User: The target is 2-amino-4-hydroxy-6-hydroxymethyldihydropteridine diphosphokinase, and the binder is a nanobody.
Target sequence: MPRIFVSIGSNIEPERNIRGAVRALRAAFGALTLSRVYECPPQGFSGDNFYNLVASFESAEPAEAVKARLAAIEGAHGRTRGERRLASRTLDLDLLLYGDAVVHRAGLDLPRADIREYAFVLAPLAEIAPDLHHPETGESYKTMWEKFQPSEPLRTVALDLETDGDSDMETRY
Starting nanobody: DVQLVESGGGLVQPGGSLRLSCAASESISDSRILAWYRQGPGEQRELVAVIFKYDTTSYADSVKGRFTISRDNAKNMVYLLMSNLRPEDTAVYYCNRYMGGPWGQGTQVTVSS

Predicted starting complex, target first:
Amino acid sequence: MPRIFVSIGSNIEPERNIRGAVRALRAAFGALTLSRVYECPPQGFSGDNFYNLVASFESAEPAEAVKARLAAIEGAHGRTRGERRLASRTLDLDLLLYGDAVVHRAGLDLPRADIREYAFVLAPLAEIAPDLHHPETGESYKTMWEKFQPSEPLRTVALDLETDGDSDMETRY
Amino acid sequence: DVQLVESGGGLVQPGGSLRLSCAASESISDSRILAWYRQGPGEQRELVAVIFKYDTTSYADSVKGRFTISRDNAKNMVYLLMSNLRPEDTAVYYCNRYMGGPWGQGTQVTVSS
């Protein structure tokens, strides 16, 4: 089964929405491998926090089906019925990788360009899969991270991502 | 690669206002997180303001309440409206993807009486 990687991001109530997203992903896809949670922007900022992490799991579902389930989880976290709140999104679940697939068409872009563009995507990806190689560049994610040199340092935050029934988390580490 | 070109800098008096513009060479509808940075004389480049997906924003404490980041995806533009400018705001201002590179030439803002 392909190993699938998803970026999980939120800048509206990020602790609650990240916990909700992890719970929903585990319910949908089973066991997850999780990176640490990264916080942006750095110290000395006011406004909305942005938290980001990467999750991986295995699934036999086609990439399009995985994307549709991610969209359903996003919708469950962003919509309030009966109000004039429009497509407010509090959660982003972006499909980063689907095994070694290379697909570049409308609605499906694998490997996702964010891997090469954002430190808060590449760092957590390199954390959980340092020895995997990007299907297009041929470099390991560890090497890509060492070369990236972000314009400012990343910070991690301690966030308890335990969910009901996840008794195996300790053995995964 | 998307190129970002900054403009709108200049010389202003303390308390004055400027609006900086950042034009993208390609659509920025795919760029979800954009930022303004600045580099003062002899200083390291620092983050000033970020606009996230769905147009939520964050600001350095030193500019909060005085600066506003915005974007117009139809025009492929990002803006920084700076008001109540102070001498310490003197810097070259850069637009980029948040935590990204490479850097453009920037636009100089000089606040001097």
């Amino acid at each position: 089964m392909p190993r699938i990687f998803v970026s999980i991001g939120s800048n509206i109530e990020p602790e609650r929405n990240i916990r909700g997203a992890v719970r929903a992903l585990r319910a949908a896809f089973g066991a997850l491998t999780l990176s640490r949670v990264y916080e942006c922007p750095p110290q000395g900022f006011s406004g909305d926090n942005f938290y980001n992490l990467v999750a991986s799991f295995e699934s036999a579902e086609p990439a399009e089906a995985v994307k549709a389930r991610l969209a359903a989880i996003e919708g469950a976290h962003g919509r309030t019925r009966g109000e004039r709140r429009l497509a407010s999104r509090t959660l982003d679940l972006d499909l980063l990788l689907y095994g070694d697939a290379v697909v570049h068409r409308a609605g499906l872009d694998l490997p996702r360009a964010d891997i090469r563009e954002y430190a808060f995507v590449l760092a957590p990806l390199a954390e959980i899969a340092p020895d995997l190689h990007h299907p297009e560049t041929g470099e390991s994610y560890k090497t890509m991270w060492e070369k990236f040199q972000p314009s400012e340092p990343l910070r991690t935050v301690a966030l308890d991502l335990e969910t009901d029934g996840d008794s195996d988390m300790e053995t995964r580490y | 690669d998307v190129q970002l070109v900054e403009s709108g800098g200049g010389l202003v008096q303390p308390g004055g206002s400027l609006r900086l513009s950042c034009a993208a060479s390609e659509s920025i509808s795919d760029s979800r997180i954009l930022a303004w940075y600045r580099q003062g004389p002899g200083e390291q480049r620092e983050l000033v303001a970020v606009i996230f997906k769905y147009d939520t924003t964050s600001y350095a404490d030193s500019v909060k309440g005085r600066f506003t980041i915005s974007r117009d995806n139809a025009k492929n533009m990002v803006y920084l409206l700076m008001s109540n400018l102070r001498p310490e705001d003197t810097a070259v201002y850069y637009c980029n993807r948040y935590m990204g590179g490479p850097w453009g030439q920037g636009t100089q803002v000089t606040v001097s009486s």
The structures and outcomes discussed here are all computed, not measured, so real binding could turn out differently. With the starting nanobody as the incumbent, take p.Arg32Ala in CDR1. The old arginine only grazes the target's Tyr118. Is the swap predicted to be harmful or helpful to the complex?

Advisor: Neither; it is predicted to be roughly neutral, so the incumbent stays. (Numbering is sequential along each chain.) Ala32 still just grazes Tyr118, while the binder's Arg97 now also rests against that tyrosine. The likely reason is that Arg32 had little contact to lose.

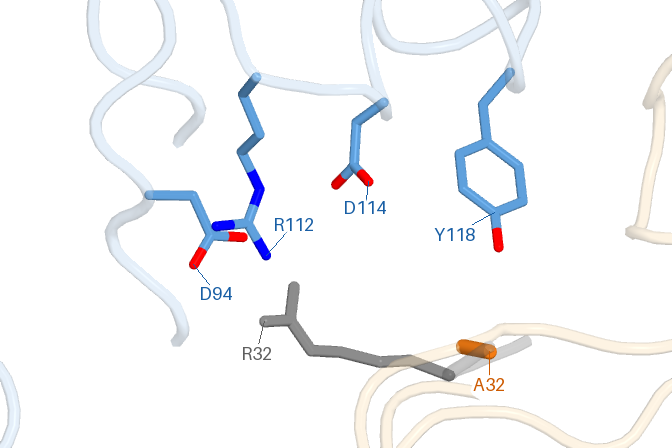
Close-up of p.Arg32Ala near target residues Asp94, Arg112, Asp114 and Tyr118, with the old side chain gray, the new one orange and the target blue. Each close-up shows one of several predicted models, with close polar atoms joined by dashes; a bond that most other predictions lack is treated as absent in the text.

User: Now p.Ser31Thr/p.Ser58Lys/p.Gly100Arg, in CDR1, CDR2 and CDR3. Ser31 grazes the target's Tyr118. Ser58 sits against Pro41 and its side chain hydrogen-bonds to the backbone of Ser46. Gly100 grazes Glu117 and Ser151. Describe the predicted binding consequence.

Advisor: Improvement. All three swaps carry forward in the new incumbent. Lys58 now hydrogen-bonds to the backbone of Asp48, and Arg100 reaches the backbone of Arg116 and Glu117 and lies against Phe148. Thr31 changes little. Some contacts disappear: Tyr37 loses a hydrogen bond to Ser151, and Tyr54 lets go of Asp92. A plausible reason is that the long, polar side chains reach partners that serine and glycine could not, but the three swaps came together, so none can be credited alone.

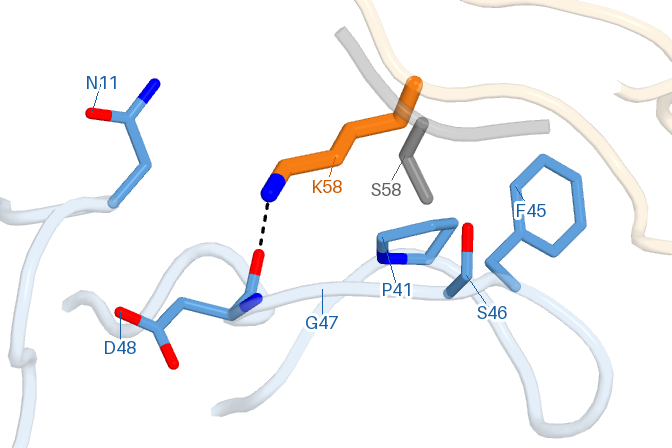
Close-up of p.Ser58Lys, with target residues Asn11, Pro41, Phe45, Ser46, Gly47 and Asp48.

User: Take p.Ile33Tyr in CDR1. Ile33 packs against the target's Tyr118 and Phe120, and its backbone hydrogen-bonds to Tyr118. What is the predicted net effect on binding when the incumbent is altered this way?

Advisor: A net loss in binding is predicted, so Ile33 stays. Tyr33 keeps the same contacts, and Lys58 even gains some with Asn11 and Phe45. Elsewhere, though, Lys53 loses its salt bridge with Asp114, and Arg100 loses Phe148 and the backbone of Arg116. Perhaps the larger ring disturbs its neighbors, at a cost the local contacts don't show.

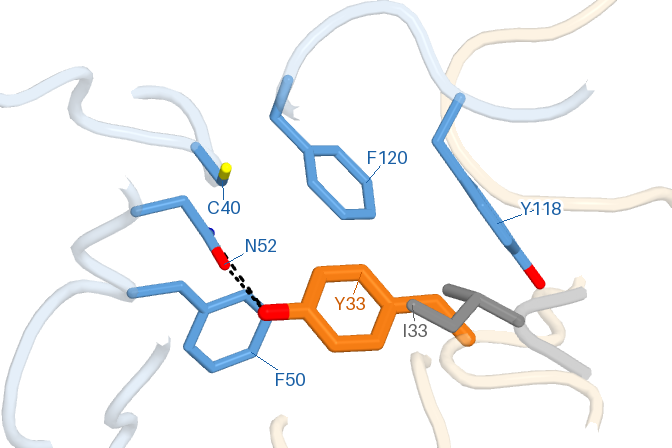
Close-up of p.Ile33Tyr, with target residues Cys40, Phe50, Asn52, Tyr118 and Phe120.

User: What about p.Ile33Leu/p.Phe52Trp/p.Lys53Gln? Ile33 has the contacts just described. In CDR2, Phe52 packs against the target's Phe50, and Lys53 forms salt bridges with Asp94 and Asp114, though it also sits near the like-charged Arg112. Would you classify the predicted effect on interface affinity as enhancing, neutral or detrimental?

Advisor: Detrimental, by prediction, and none of the three is kept. Leu33 holds Phe120 but no longer packs on Tyr118, Trp52 adds Asn11 to Phe50, and Gln53 has no lasting contact. Arg32 forms salt bridges with both aspartates instead, yet the design still ranks lower. Losing the lysine's charge beside two acidic residues may contribute, but the swaps can't be separated.

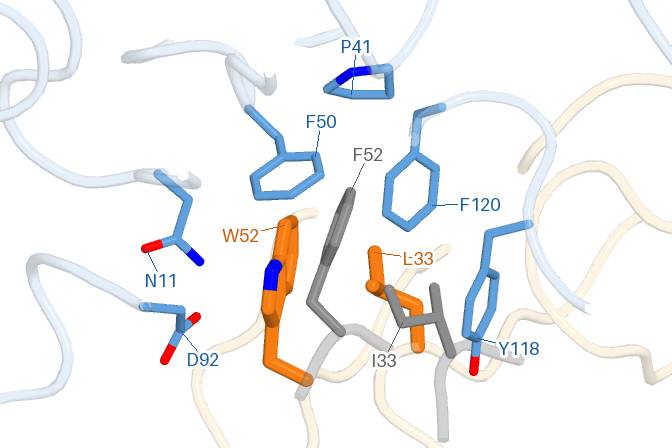
Close-up of p.Ile33Leu and p.Phe52Trp, with target residues Asn11, Pro41, Phe50, Asp92, Tyr118 and Phe120.

User: Next is p.Thr56Ile in CDR2, where Thr56 makes only slight contact with the target's Asn11. Is it predicted to help or harm the complex?

Advisor: Helpful, according to the model, and Ile56 joins the incumbent. It settles against Phe50, Ala87 and Ser88. Met99 gains a backbone hydrogen bond to Ser151, while Ile33 loses its own to Tyr118. The likely reason is that a greasy side chain suits Phe50 and Ala87 better than threonine does.

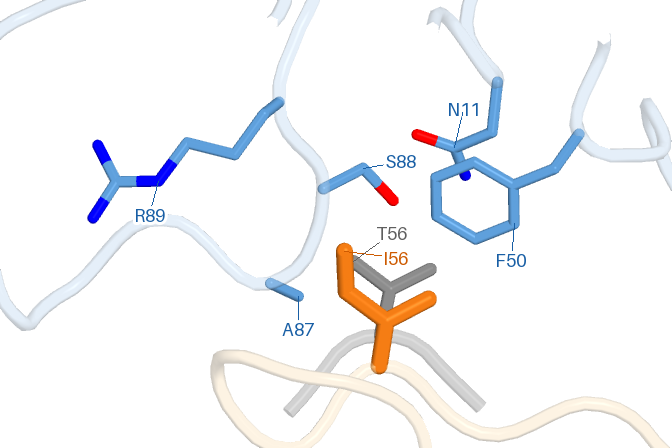
Close-up of p.Thr56Ile, with target residues Asn11, Phe50, Ala87, Ser88 and Arg89.

User: Consider p.Tyr59Val, also in CDR2. Tyr59 brushes the target's Gly44, Phe45 and Ser46. What is the predicted consequence for binding?

Advisor: None. The two designs are predicted to rank about level, and the incumbent keeps Tyr59. Val59 pairs with Ser46 backbone to backbone. Since the tyrosine side chain made only light contact, trimming it probably costs little.

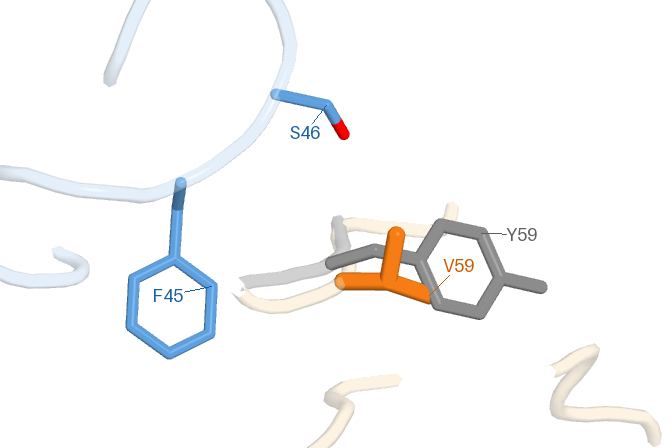
Close-up of p.Tyr59Val, with target residues Phe45 and Ser46.

User: And p.Gly101Arg in CDR3? Gly101 just touches the target's Ser151. What net effect on binding is predicted?

Advisor: A net gain in predicted binding, so Arg101 is carried forward. Its side chain hydrogen-bonds to the backbone of Gln149 and lies against Ser151, while Ile56 loses its packing on Phe50. Glycine has no side chain to offer, so the new reach and polarity probably account for the gain.

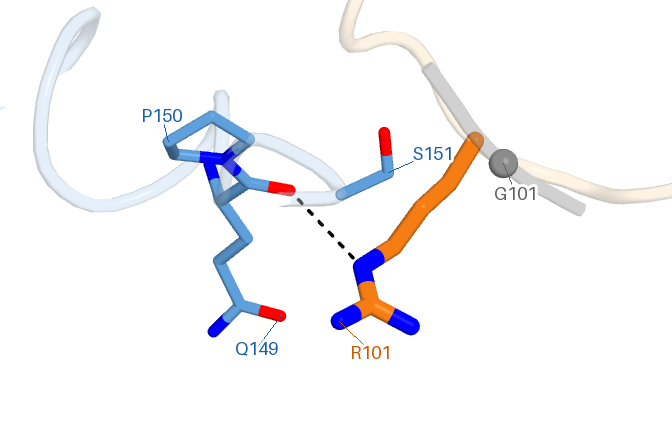
Close-up of p.Gly101Arg, with target residues Gln149, Pro150 and Ser151.

User: Try p.Tyr59Asn/p.Tyr98Gln. Tyr59 has the light contacts already mentioned, and Tyr98 in CDR3 packs against the target's Cys40. Is the predicted effect on affinity enhancing, neutral or detrimental?

Advisor: Strongly detrimental, on this prediction, and both tyrosines stay. Neither new side chain is placed reliably enough in the model to read its contacts. One possibility is that a polar glutamine is a poor replacement for an aromatic ring against Cys40, but the pair was changed together, so the blame can't be assigned.

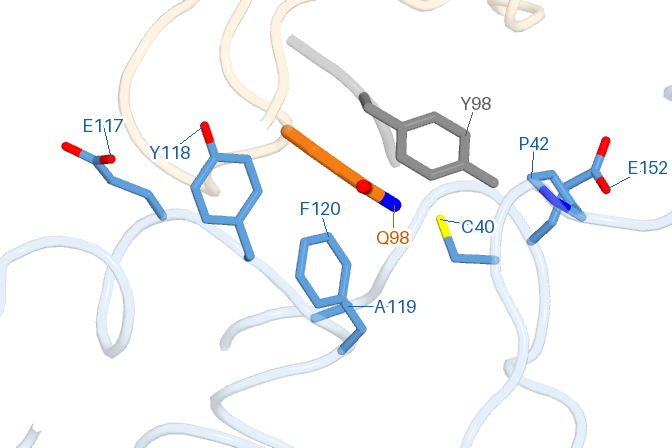
Close-up of p.Tyr98Gln, with target residues Cys40, Pro42, Glu117, Tyr118, Ala119, Phe120 and Glu152.

User: Then p.Arg32Tyr/p.Ile56Leu. In the incumbent, the backbone of Arg32 hydrogen-bonds to the target's Tyr118, and Ile56 packs on Asn11. Helpful or harmful, by prediction?

Advisor: Helpful, the model predicts, and both swaps enter the incumbent. Tyr32 now rests against Glu117, and Leu56 stays on Asn11. Arg97 packs on Glu117 and Arg101 on Gln149, while Phe52 loses Phe50. These modest shifts don't clearly explain the gain or show which swap matters.

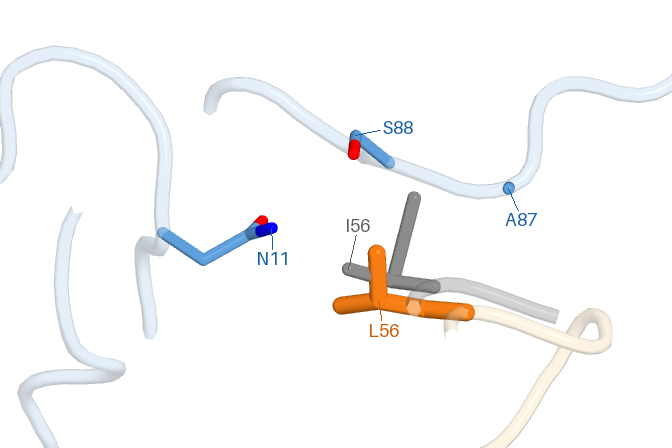
Close-up of p.Ile56Leu, with target residues Asn11, Ala87 and Ser88.

User: Now p.Ile33Gly/p.Lys58Arg/p.Arg100Ala. Ile33 packs on the target's Tyr118 and Phe120. Lys58 packs on Pro41 and hydrogen-bonds to the backbone of Asp48. Arg100 has a salt bridge with Glu117, hydrogen bonds to the backbone of Arg116 and Glu117, and packing on Phe148. What is the predicted binding consequence?

Advisor: Decline, and a large one by prediction, so the incumbent is unchanged. Gly33 has no lasting contact, and Ala100 keeps only packing on Tyr118. Arg58 actually gains neighbors, touching Phe45, Gly47 and Asp48 and bonding to the backbone of Ser46 and Asp48. The loss of a greasy side chain and of a charge opposite Glu117 probably outweighs that, though the shares are unknown.

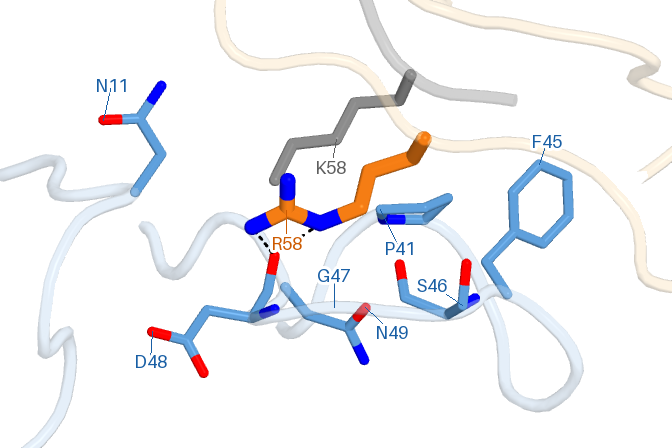
Close-up of p.Lys58Arg, with target residues Asn11, Pro41, Phe45, Ser46, Gly47, Asp48 and Asn49.

User: How about p.Thr31Ser/p.Lys58Asn/p.Met99Asn? Thr31 packs on the target's Glu117 and Tyr118, with a backbone hydrogen bond to Tyr118. Lys58 is as before. Met99 in CDR3 packs on Ala119, Pro150, Glu152 and Leu154 and pairs with Ser151 through the backbone. What net effect is predicted?

Advisor: A net loss in predicted binding, and a large one; nothing is carried forward. Ser31 keeps only the backbone bond, and Asn58 still bonds to the backbone of Asp48. Asn99 gains hydrogen bonds to Ser151 and Glu152 but gives up Ala119 and Leu154. A polar side chain probably fits that greasy patch poorly, although this trio alone can't prove it.

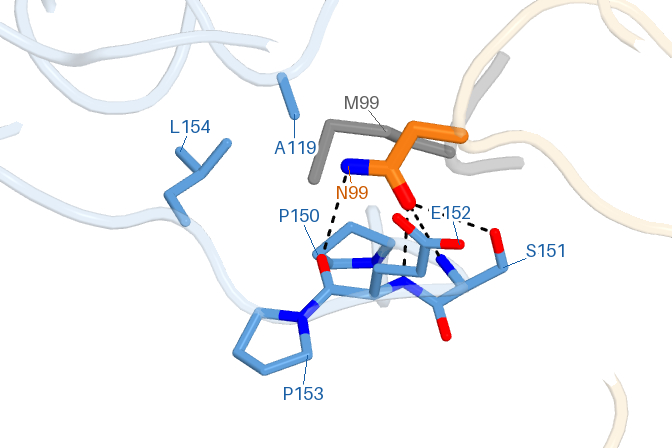
Close-up of p.Met99Asn, with target residues Ala119, Pro150, Ser151, Glu152, Pro153 and Leu154.

User: Take p.Met99Val alone, starting from the same methionine contacts. Enhancing, neutral or detrimental to predicted affinity?

Advisor: Detrimental, and severely so in the prediction; Met99 stays. Val99 keeps the backbone pairing and its packing on Pro150, Glu152 and Leu154, but loses Ala119. Tyr37 also loses Glu152, and Lys53 loses Tyr118. Valine is greasy too, so its shorter side chain is the likelier problem.

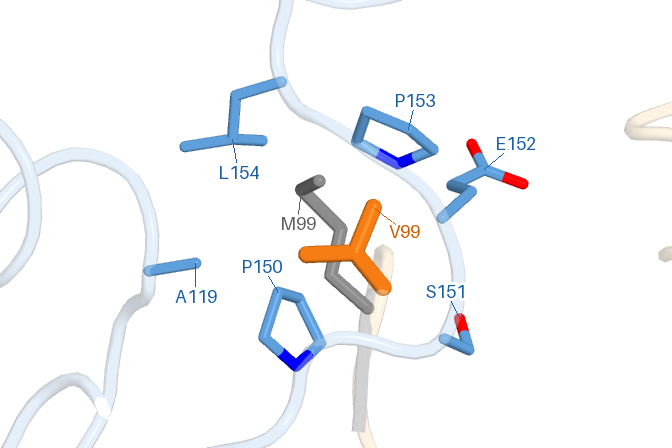
Close-up of p.Met99Val, with target residues Ala119, Pro150, Ser151, Glu152, Pro153 and Leu154.

User: Next, p.Asp55Ala in CDR2, where Asp55 scarcely meets the target's Ala87. Is this swap predicted to be helpful or harmful?

Advisor: Harmful, by a wide margin in the prediction, so Asp55 remains. Ala55 has no lasting contact. Tyr32 gains Phe50 and Asp92, while Thr31 and Ile33 loosen from Tyr118 and Tyr37 loses its hydrogen bond to Glu152. Asp55 touched so little that the contacts don't explain the size of the drop.

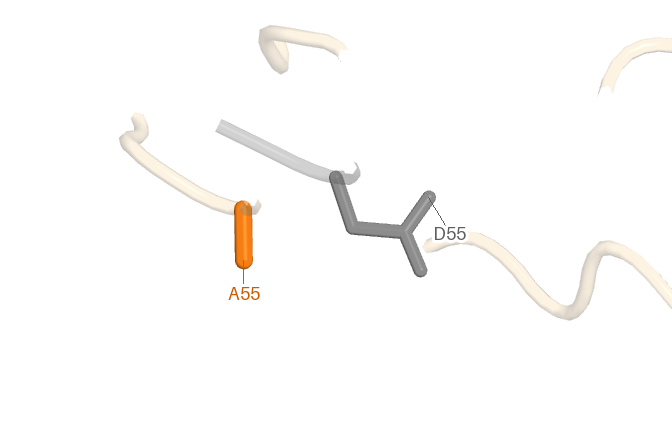
Close-up of p.Asp55Ala, with no target residue near enough to be drawn.

User: And p.Arg97Tyr in CDR3? Arg97 packs on the target's Glu117 and forms a salt bridge with it. A verdict on the predicted consequence?

Advisor: Decline, again a large one by prediction, and Arg97 is retained. Tyr97 packs on Glu117 and Tyr118, and Tyr32 picks up Asp92 and Asp94, yet the design falls well behind. The likeliest reason is the lost positive charge opposite Glu117, which tyrosine can't replace.

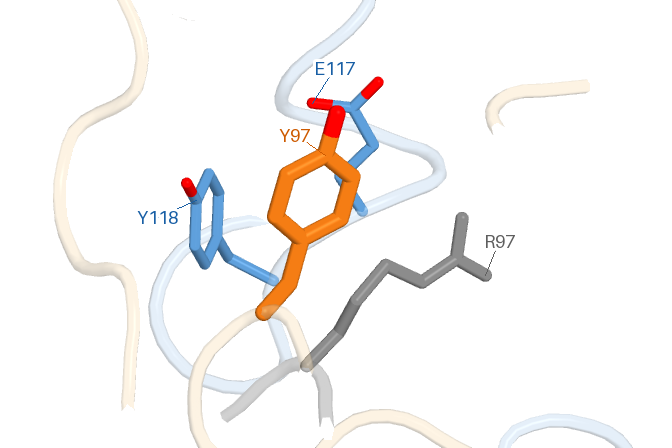
Close-up of p.Arg97Tyr, with target residues Glu117 and Tyr118.

User: Consider p.Thr31Asn/p.Leu56Ile/p.Arg97Asn. Thr31 and Arg97 have the contacts already given, and Leu56 packs on the target's Asn11. What is the predicted net effect on binding?

Advisor: A large net loss in predicted binding, so the incumbent stands. Asn31 keeps its backbone bond to Tyr118, Ile56 moves onto Phe50, and Asn97 has no lasting contact. Arg100 also loses its salt bridge with Glu117. Losing Arg97's charge probably matters, as p.Arg97Tyr alone also ranked far lower, but the other two swaps can't be cleared.

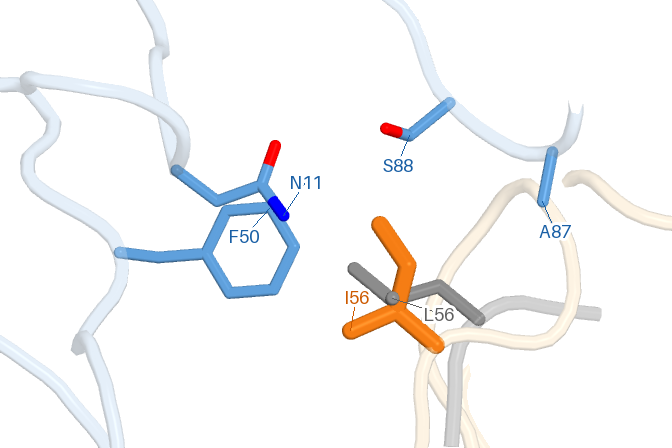
Close-up of p.Leu56Ile, with target residues Asn11, Phe50, Ala87 and Ser88.

User: Which design ends up best, and what does this target want from a binder?

Advisor: The best is the one that took in p.Arg32Tyr/p.Ile56Leu, predicted to rank far above the start. It carries Thr31, Tyr32, Leu56, Lys58, Arg100 and Arg101.
Best design: DVQLVESGGGLVQPGGSLRLSCAASESISDTYILAWYRQGPGEQRELVAVIFKYDLTKYADSVKGRFTISRDNAKNMVYLLMSNLRPEDTAVYYCNRYMRRPWGQGTQVTVSS

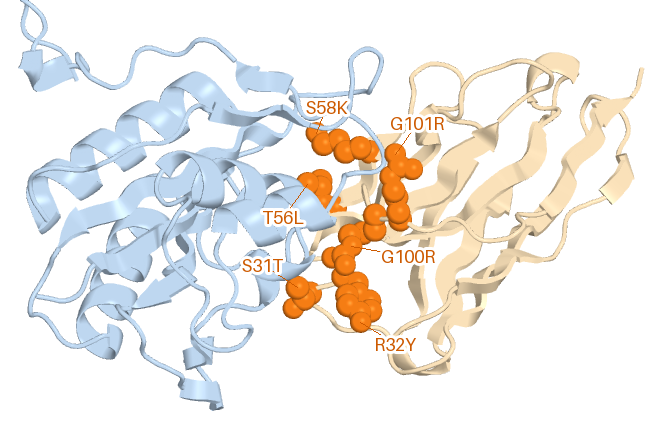
The whole complex, target pale blue and nanobody pale orange, with the side chains that differ from the start as orange spheres.

In CDR3, the predictions favor positive charge facing the target's Glu117. Arg97 is the clearest case, and Arg100 probably helps, though it was only changed alongside others. At position 101, arginine is favored over glycine. Between these arginines, position 99 wants a long, greasy side chain against Ala119, Pro150 and Leu154: methionine is strongly favored over valine, and asparagine did badly in a group. Tyr98, against Cys40, is best left alone, though its one test was shared.

In CDR1, isoleucine at 33 is favored over tyrosine against Tyr118 and Phe120; leucine and glycine appeared only in losing groups. In CDR2, position 56 favors a greasy side chain over threonine, with leucine versus isoleucine unsettled. Lys53, near Asp94 and Asp114, and Lys58, near Asp48, look worth keeping, on shared evidence. Asp55 should stay even though its contacts don't say why, while Tyr59 tolerates valine.

What the predictions advise against is removing positive charge near Glu117, shortening Met99, or judging a swap by its new contacts alone, since several designs gained contacts and still ranked lower.